The target is the DUF1801 domain-containing protein from Chloroflexota.

Target sequence: MNESPAETDPLEAFLAGYSPDVRALALKARALVLDVMPGLLEQVDVPGKLLGYGWTATYKDTICVIMPLKAGVNLGFARGVDLPDPERLLTGTGKRARHVRLGTPADVERPALRVLLEAAAAAR

Starting minibinder: MIEFDLNPLIRVRVRDGDLYISHRDEDSDEFTELVEAERIGPGEYRVEMAGNPDTQTVTVTSDDPRDVVREILDEVIENDPRLDKGVDD

The predicted pose of the binder on its target:
């Protein structure tokens, strides 16, 4: 008996609409986020086209988001303006939100990205 | 109905005093809705946010539609940072 667990997983369903390269990149970024901050709650936000991460289910408590795109992934930081960013990885024009554009697996592996995530974890 | 761009990322449509605020999807260049703000009185809006079942009431101080939208977005992103999509000004 073969069942497809992927068809019942909201995360896999959400990512199924993106290319294999974008799906893999999003999952790699997700693995980094959850490695730095184990126990973060993950919310699949289909209308917003993102994965939201925070210590509670309240949207006000969002720490970061993963936004898959057609050609890459944005890793967003809800209070990015407050993060030390000596390597200038953060971009964006939000009031507080900033993001890092990830185009390749190597972009996820940059030590400075992990440092940003660690700073986001400590800033609360 | 009036339509204007607050900036390259935010488009606003106004209908009967109500505001429909959309964000430009960076990759596809299509606009997706972020906020619907129903005018419920002078300077007062009931706001629905995309992907958020909660609503909130926002009181604004300006008559200029651009400043009204900025005031609404400034208020809603305090409670839902996922909506903070390039409204910096």
């Amino acid at each position: 008996m073969n069942e497809s667990p992927a068809e019942t997983d909201p995360l896999e369903a959400f990512l199924a609409g993106y290319s294999p390269d974008v799906r893999a990149l999003a999952l790699k970024a997700r693995a980094l986020v959850l490695d730095v901050m184990p126990g973060l709650l993950e919310q699949v936000d289909v209308p917003g086209k993102l994965l939201g991460y925070g210590w509670t289910a309240t949207y006000k408590d969002t720490i970061c988001v993963i936004m898959p795109l057609k050609a890459g992934v944005n890793l967003g930081f809800a209070r990015g303006v407050d993060l030390p960013d000596p390597e200038r990885l953060l971009t964006g024009t939000g009031k507080r939100a900033r993001h890092v554009r990830l185009g390749t697996p190597a972009d996820v592996e940059r030590p400075a990205l992990r440092v940003l995530l660690e700073a986001a974890a400590a800033a609360r | 109905m009036i339509e204007f761009d607050l900036n390259p990322l935010i488009r606003v449509r106004v209908r009967d005093g109500d505001l429909y605020i959309s964000h430009r999807d960076e990759d596809s260049d299509e606009f997706t809705e972020l906020v619907e703000a129903e005018r419920i009185g002078p300077g007062e809006y009931r706001v629905e946010m995309a992907g958020n079942p909660d609503t909130q009431t926002v009181t604004v101080t300006s008559d200029d539609p651009r400043d009204v939208v900025r005031e609404i977005l400034d208020e809603v992103i305090e409670n839902d940072p996922r909506l903070d999509k390039g409204v910096d000004d």

Every structure and change in binding described here is predicted, not measured.

## Variant 1

What does N52D + N79D + K85F do to the starting design, our first reference? It scores far below it. The reference touches target Tyr59 through Asn52 and Lys60 through Asn79, while its Lys85 grazes target Leu50 and Met67. The variant cannot be placed reliably, so contacts cannot explain the drop.

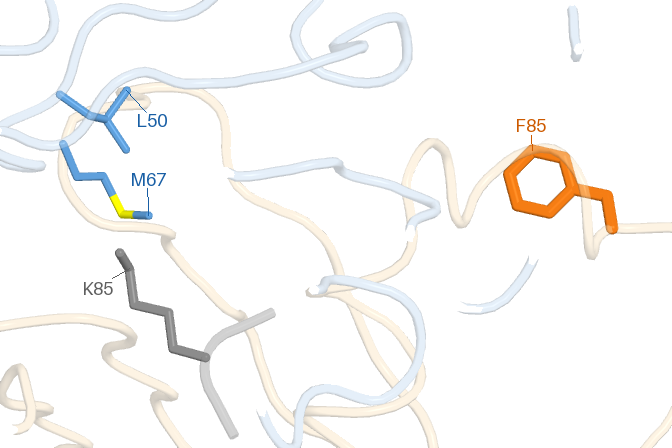
K85F, overlaid on the earlier pose, with the old side chain gray, the new one orange, and target Leu50 and Met67 blue. These views use one predicted model apiece and draw its polar contacts as dashes; the text goes by what most predictions agree on, which may be fewer bonds.

## Variant 2

How does N52D + K85F fare? It also scores far below the reference, with no dependable binding pose. Keeping binder Asn79 does not rescue the pair, and their effects cannot be separated.

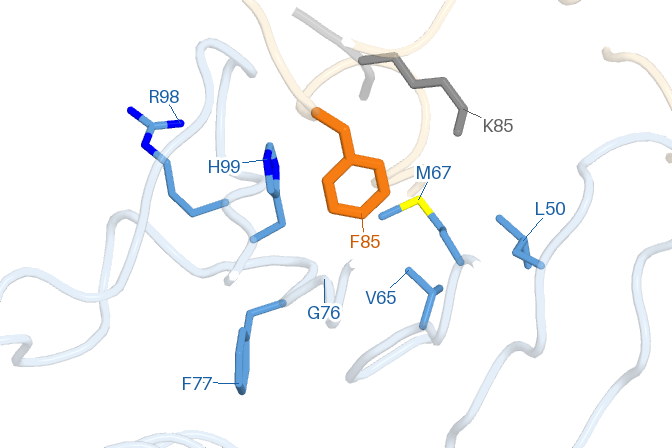
K85F, overlaid on the earlier pose, near target Val65, Met67 and Phe77.

## Variant 3

What about N79K + K85F? This scores above the reference and replaces it. Binder Phe85 settles against target Val65, Met67, Gly76, Phe77 and Ala97, a largely nonpolar patch that plausibly suits a ring better than a charged lysine. Binder Lys79 keeps the backbone hydrogen bond to target Lys60. Either mutation may contribute.

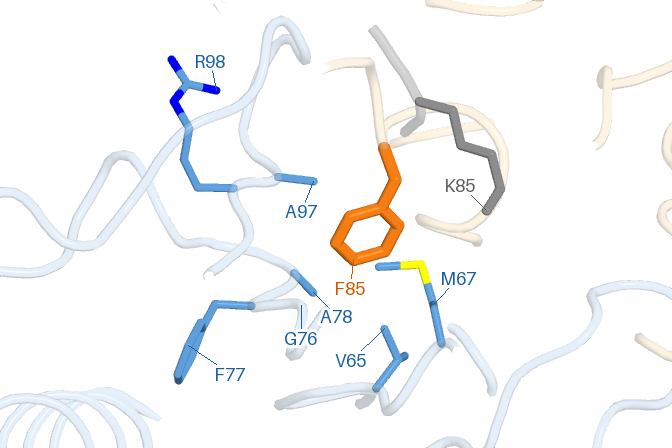
K85F among target Val65, Met67, Phe77 and Ala97.

## Variant 4

Where does E26F + D88H land? Far below the reference, with no reliable pose. Binder Glu26 and Asp88 both form salt bridges with target Arg101 in the reference. Neither replacement is acidic, which may account for the loss.

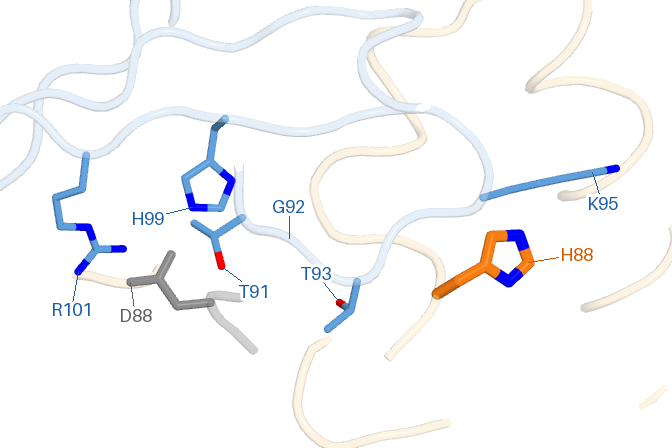
D88H, overlaid on the earlier pose, near target Thr91, His99 and Arg101.

## Variant 5

What follows from D25Q + M49V? The variant scores above the reference, and both mutations carry forward. Binder residue 25 trades its salt bridge with target Lys49 for hydrogen bonds to the backbone of Lys49 and Pro68, plus packing against Lys49 and Leu69. Glutamine's longer reach and hydrogen-donating amide may suit this site. Binder residue 49 makes no lasting contact before or after, but could act indirectly.

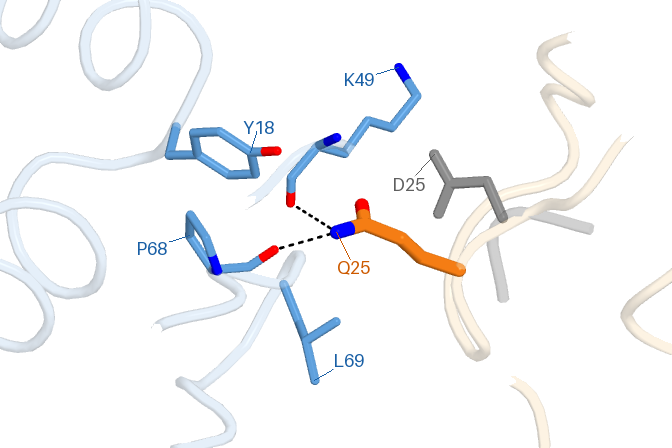
D25Q beside target Lys49, Pro68 and Leu69.

## Variant 6

How does Q25K + D27E + D74E compare? It scores below the reference. Binder Glu27 and Glu74 gain salt bridges to target Arg101 and Lys95, respectively, but binder residues 25 to 27 all let go of target Leu69. The loop's close fit seems to matter more than extra charge pairs.

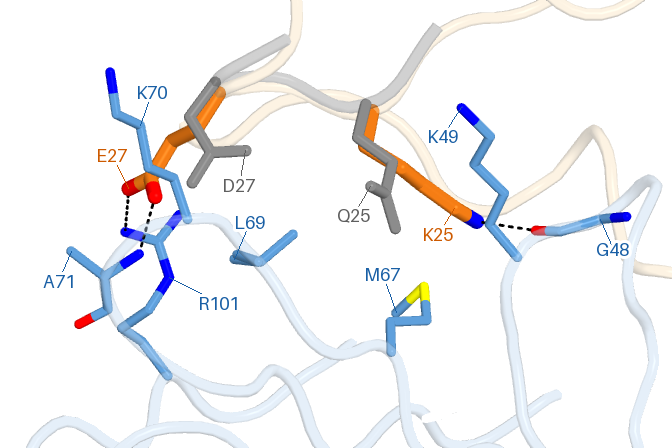
Q25K + D27E with target Lys49, Leu69, Lys70 and Arg101.

## Variant 7

What happens with N52F + D80M? The score falls far below the reference, and the pose is uncertain. Both original binder residues lie against target Tyr59. Larger nonpolar side chains may crowd that spot or disturb their own loops.

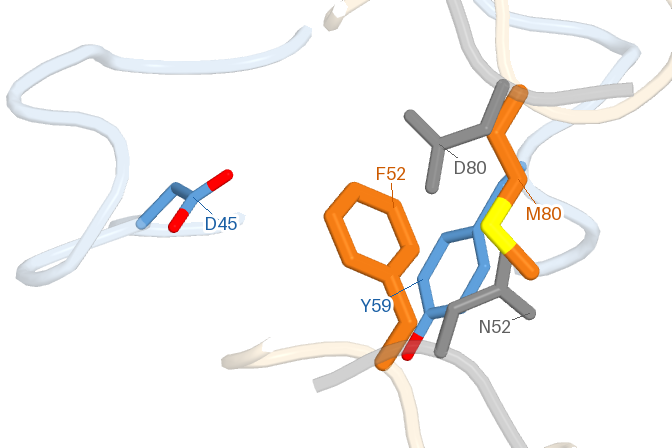
N52F + D80M near target Asp45 and Tyr59.

## Variant 8

And K79E + R82Q? This pair scores below the reference. Binder Glu79 adds a salt bridge to target Lys60, while neutral Gln82 gives up the one to target Asp45 and hydrogen-bonds to Gln43 and Thr62. Losing the arginine's charge may outweigh those gains.

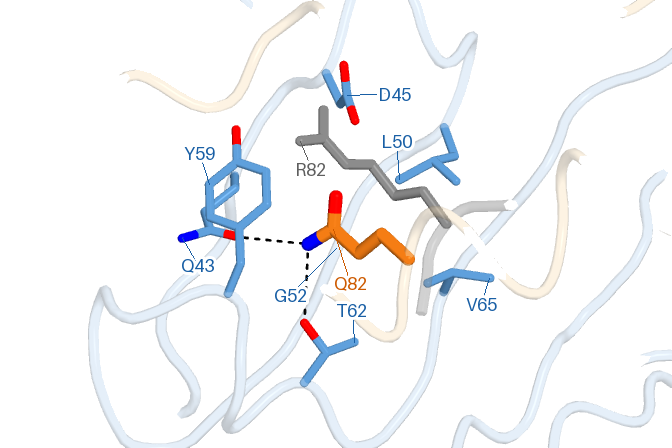
R82Q among target Gln43, Asp45, Tyr59 and Thr62.

## Variant 9

What comes of Y20F + S28D + N52D? It scores above the reference and takes its place. Unlike serine, binder Asp28 engages target Lys49, forming a salt bridge that plausibly helps. Binder residue 20 stays out of steady contact, and Asp52 still rests on target Tyr59. N52D is therefore tolerated here, despite variants 1 and 2.

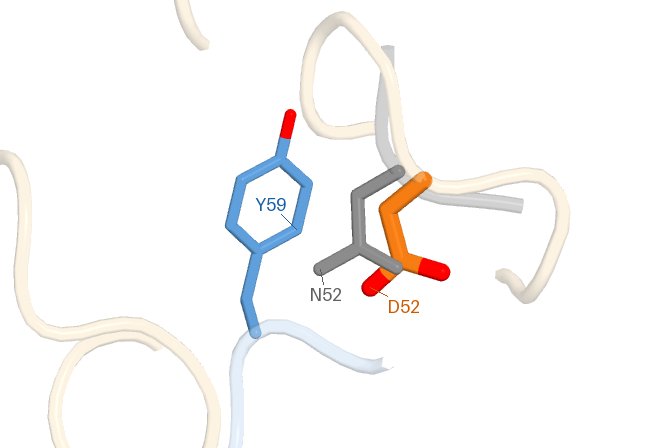
N52D beside target Tyr59.

## Variant 10

How does D28S + D52G + P81F turn out? It scores far below the reference and yields no trustworthy pose. The acid facing target Lys49 is gone, as is the proline nestled against target Tyr59, Thr62 and Ala78. Phenylalanine may be too bulky there, and glycine may loosen its loop.

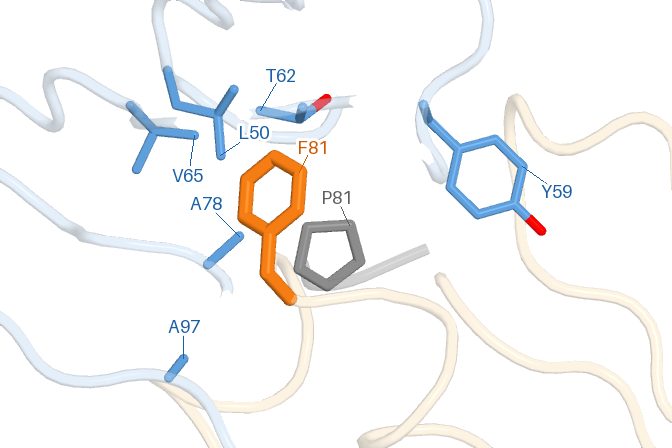
P81F near target Tyr59, Thr62 and Ala78.

## Variant 11

What is the effect of E30Q + D80T + F85I? The result is far below the reference. Binder Ile85 leaves the patch around target Val65 and Met67, suggesting that a short, branched side chain cannot replace the ring. Binder Gln30 also loses a salt bridge to target Lys49, while Thr80 stays against target Tyr59.

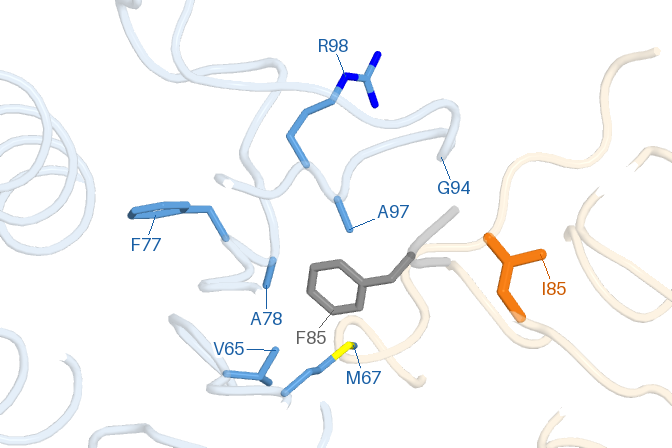
F85I with target Val65, Met67, Phe77 and Ala97.

## Variant 12

Where does A50M + D88L stand? Far below the reference. Binder residue 50 still touches target Pro47. Binder Leu88, however, cannot reproduce aspartate's hydrogen bond to target His99 or salt bridge to Arg101, and neighboring binder Asp89 loses hydrogen bonds too. A poorly anchored tail is the likely cost.

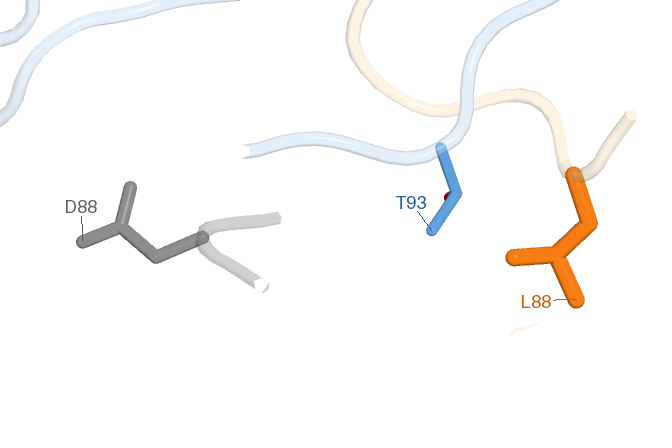
D88L near target Thr93, with the old binder overlaid on the new pose.

## Variant 13

What does I77E + R82L bring? A score far below the reference. Binder residue 77 stays against target Lys95, but Leu82 loses the salt bridge to target Asp45 and the hydrogen bond to Tyr59, and the binder shifts. Together with variant 8, this suggests that the site prefers arginine.

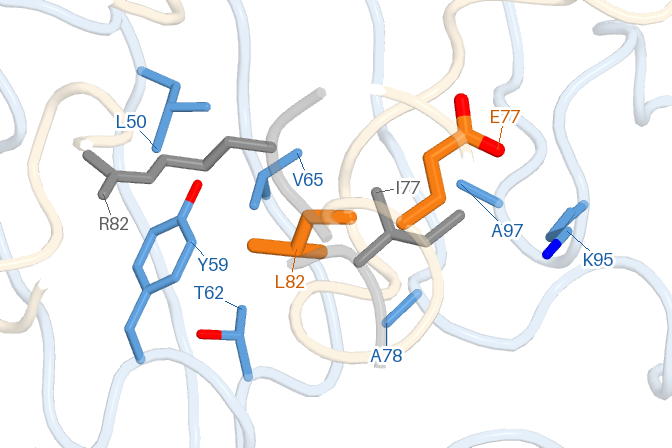
I77E + R82L with target Tyr59, Thr62, Val65 and Lys95.

## Variant 14

How about D27P + G86K? It scores below the reference. Binder Pro27 loses aspartate's packing against target Leu69 and Lys70 and its hydrogen bond to the Lys70 backbone, while binder Lys86 only brushes the target. The pose moves, perhaps because rigid proline reshapes the loop.

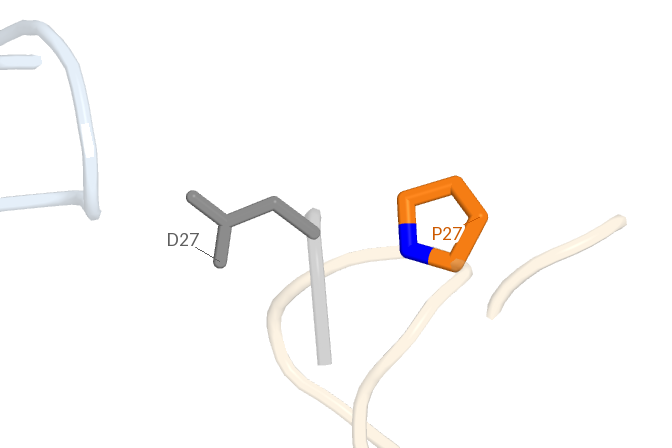
D27P, with the old binder overlaid on the new pose and no target residue near enough to draw.

## Variant 15

What happens with R39P + K79D + G86F? It scores above the reference and becomes the new one. Binder Asp79 adds a salt bridge to its backbone bond with target Lys60, and binder Asp88 and Asp89 now hydrogen-bond to target Thr93. Binder Pro39 has no stable contact, and Phe86 merely grazes target Met67. The charge pair may help, but no variant isolates it.

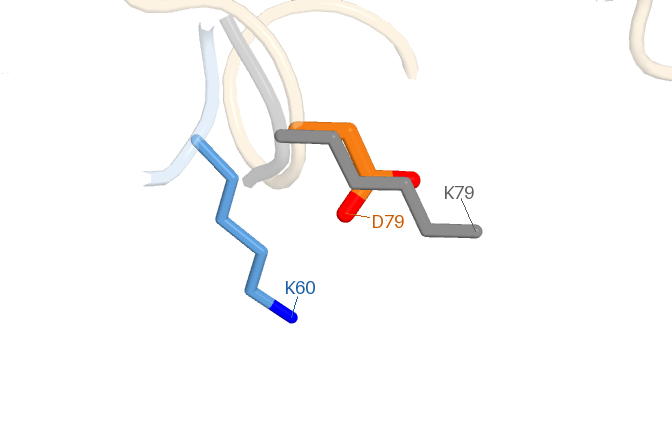
K79D beside target Lys60.

## Variant 16

How does F85L + D88T fare? It lands far below the reference. Binder Leu85 still reaches target Val65, Met67 and Ala97, but not Gly76, Phe77 or Arg98, so being nonpolar seems insufficient. The binder's tail may share the blame, as residues 88 and 89 lose hydrogen bonds to target Thr93.

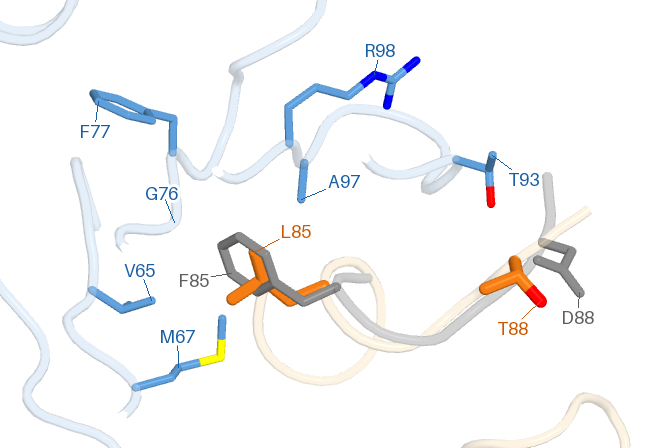
F85L + D88T with target Val65, Met67, Phe77 and Thr93.

## Variant 17

And H23F + E30D? This variant scores below the reference. Neither binder position has more than a glancing contact before or after, so direct contacts explain little. The effect may be indirect, since binder Thr32 and Arg82 lose hydrogen bonds to target Lys49 and Tyr59, respectively.

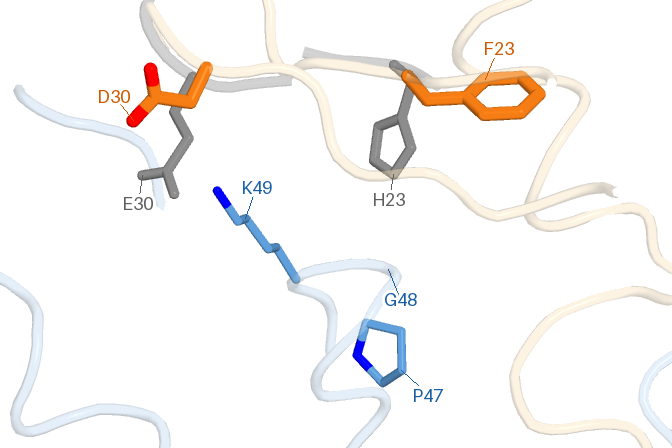
H23F + E30D near target Pro47, Gly48 and Lys49.

## Variant 18

What does Q25I + D88Y do? It scores far below the reference. Binder Ile25 keeps contact with target Leu69 and adds Lys49, and binder Tyr88 bonds through its backbone to target Thr93. Yet binder Asp27 and Asp89 lose hydrogen bonds to target Ala71 and Thr93, respectively. Extra packing apparently does not compensate.

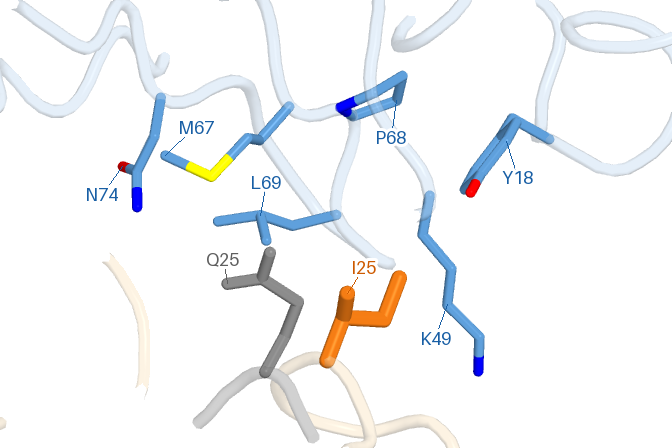
Q25I among target Lys49, Met67 and Leu69.

## Variant 19

How does D52R + D67E compare? It scores about level with the reference, which is retained. Binder residue 52 lies against target Tyr59 with either charge, suggesting that this contact depends little on charge. Binder residue 67 makes no persistent contact in either form.

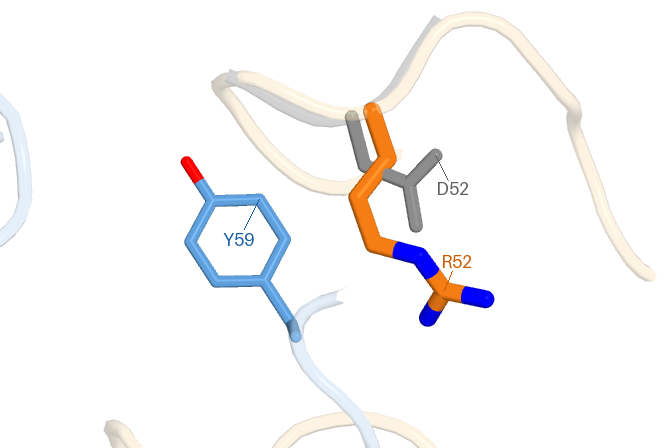
D52R beside target Tyr59.

## What the target wants

The best design is variant 15, which scores far above the start and has a confidently predicted interface. It carries Y20F + D25Q + S28D + R39P + M49V + N52D + N79D + K85F + G86F.

Final sequence: MIEFDLNPLIRVRVRDGDLFISHRQEDDDEFTELVEAEPIGPGEYRVEVAGDPDTQTVTVTSDDPRDVVREILDEVIEDDPRLDFFVDD

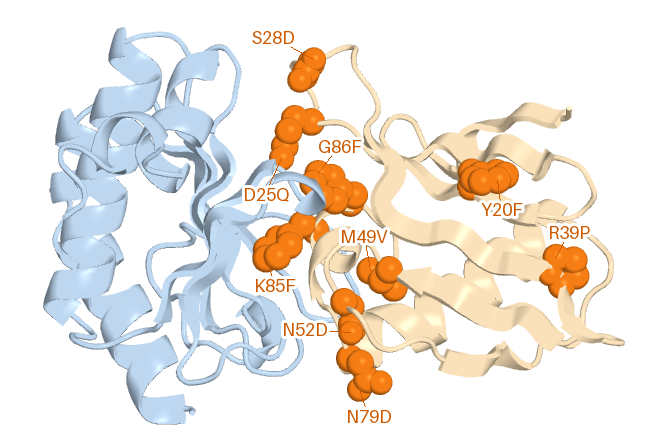
The final complex, with the target pale blue, the binder pale orange and side chains that differ from the start as orange spheres.

The predictions favor an interface built around the binder's second helix. Phe85 supplies a ring for the patch at target Val65, Met67 and Phe77, Arg82 pairs with target Asp45, and compact Pro81 fits beside target Tyr59. Binder Asp84, never mutated, hydrogen-bonds to the target backbone from Lys95 to Ala97.

Around that core, they favor polar and acidic binder residues: Gln25, Asp27 and Asp28 near target Leu69 and Lys70, Asp79 facing target Lys60, and Asp88 by target Thr93. Every variant that replaces Asp88 scores far below its reference.

They disfavor smaller aliphatic side chains at binder position 85, neutral ones at 82, proline or glutamate at 27, and added nonpolar bulk around target Tyr59. Because the mutations come in groups, each preference is an inference, and the same mutation can fare differently with different partners.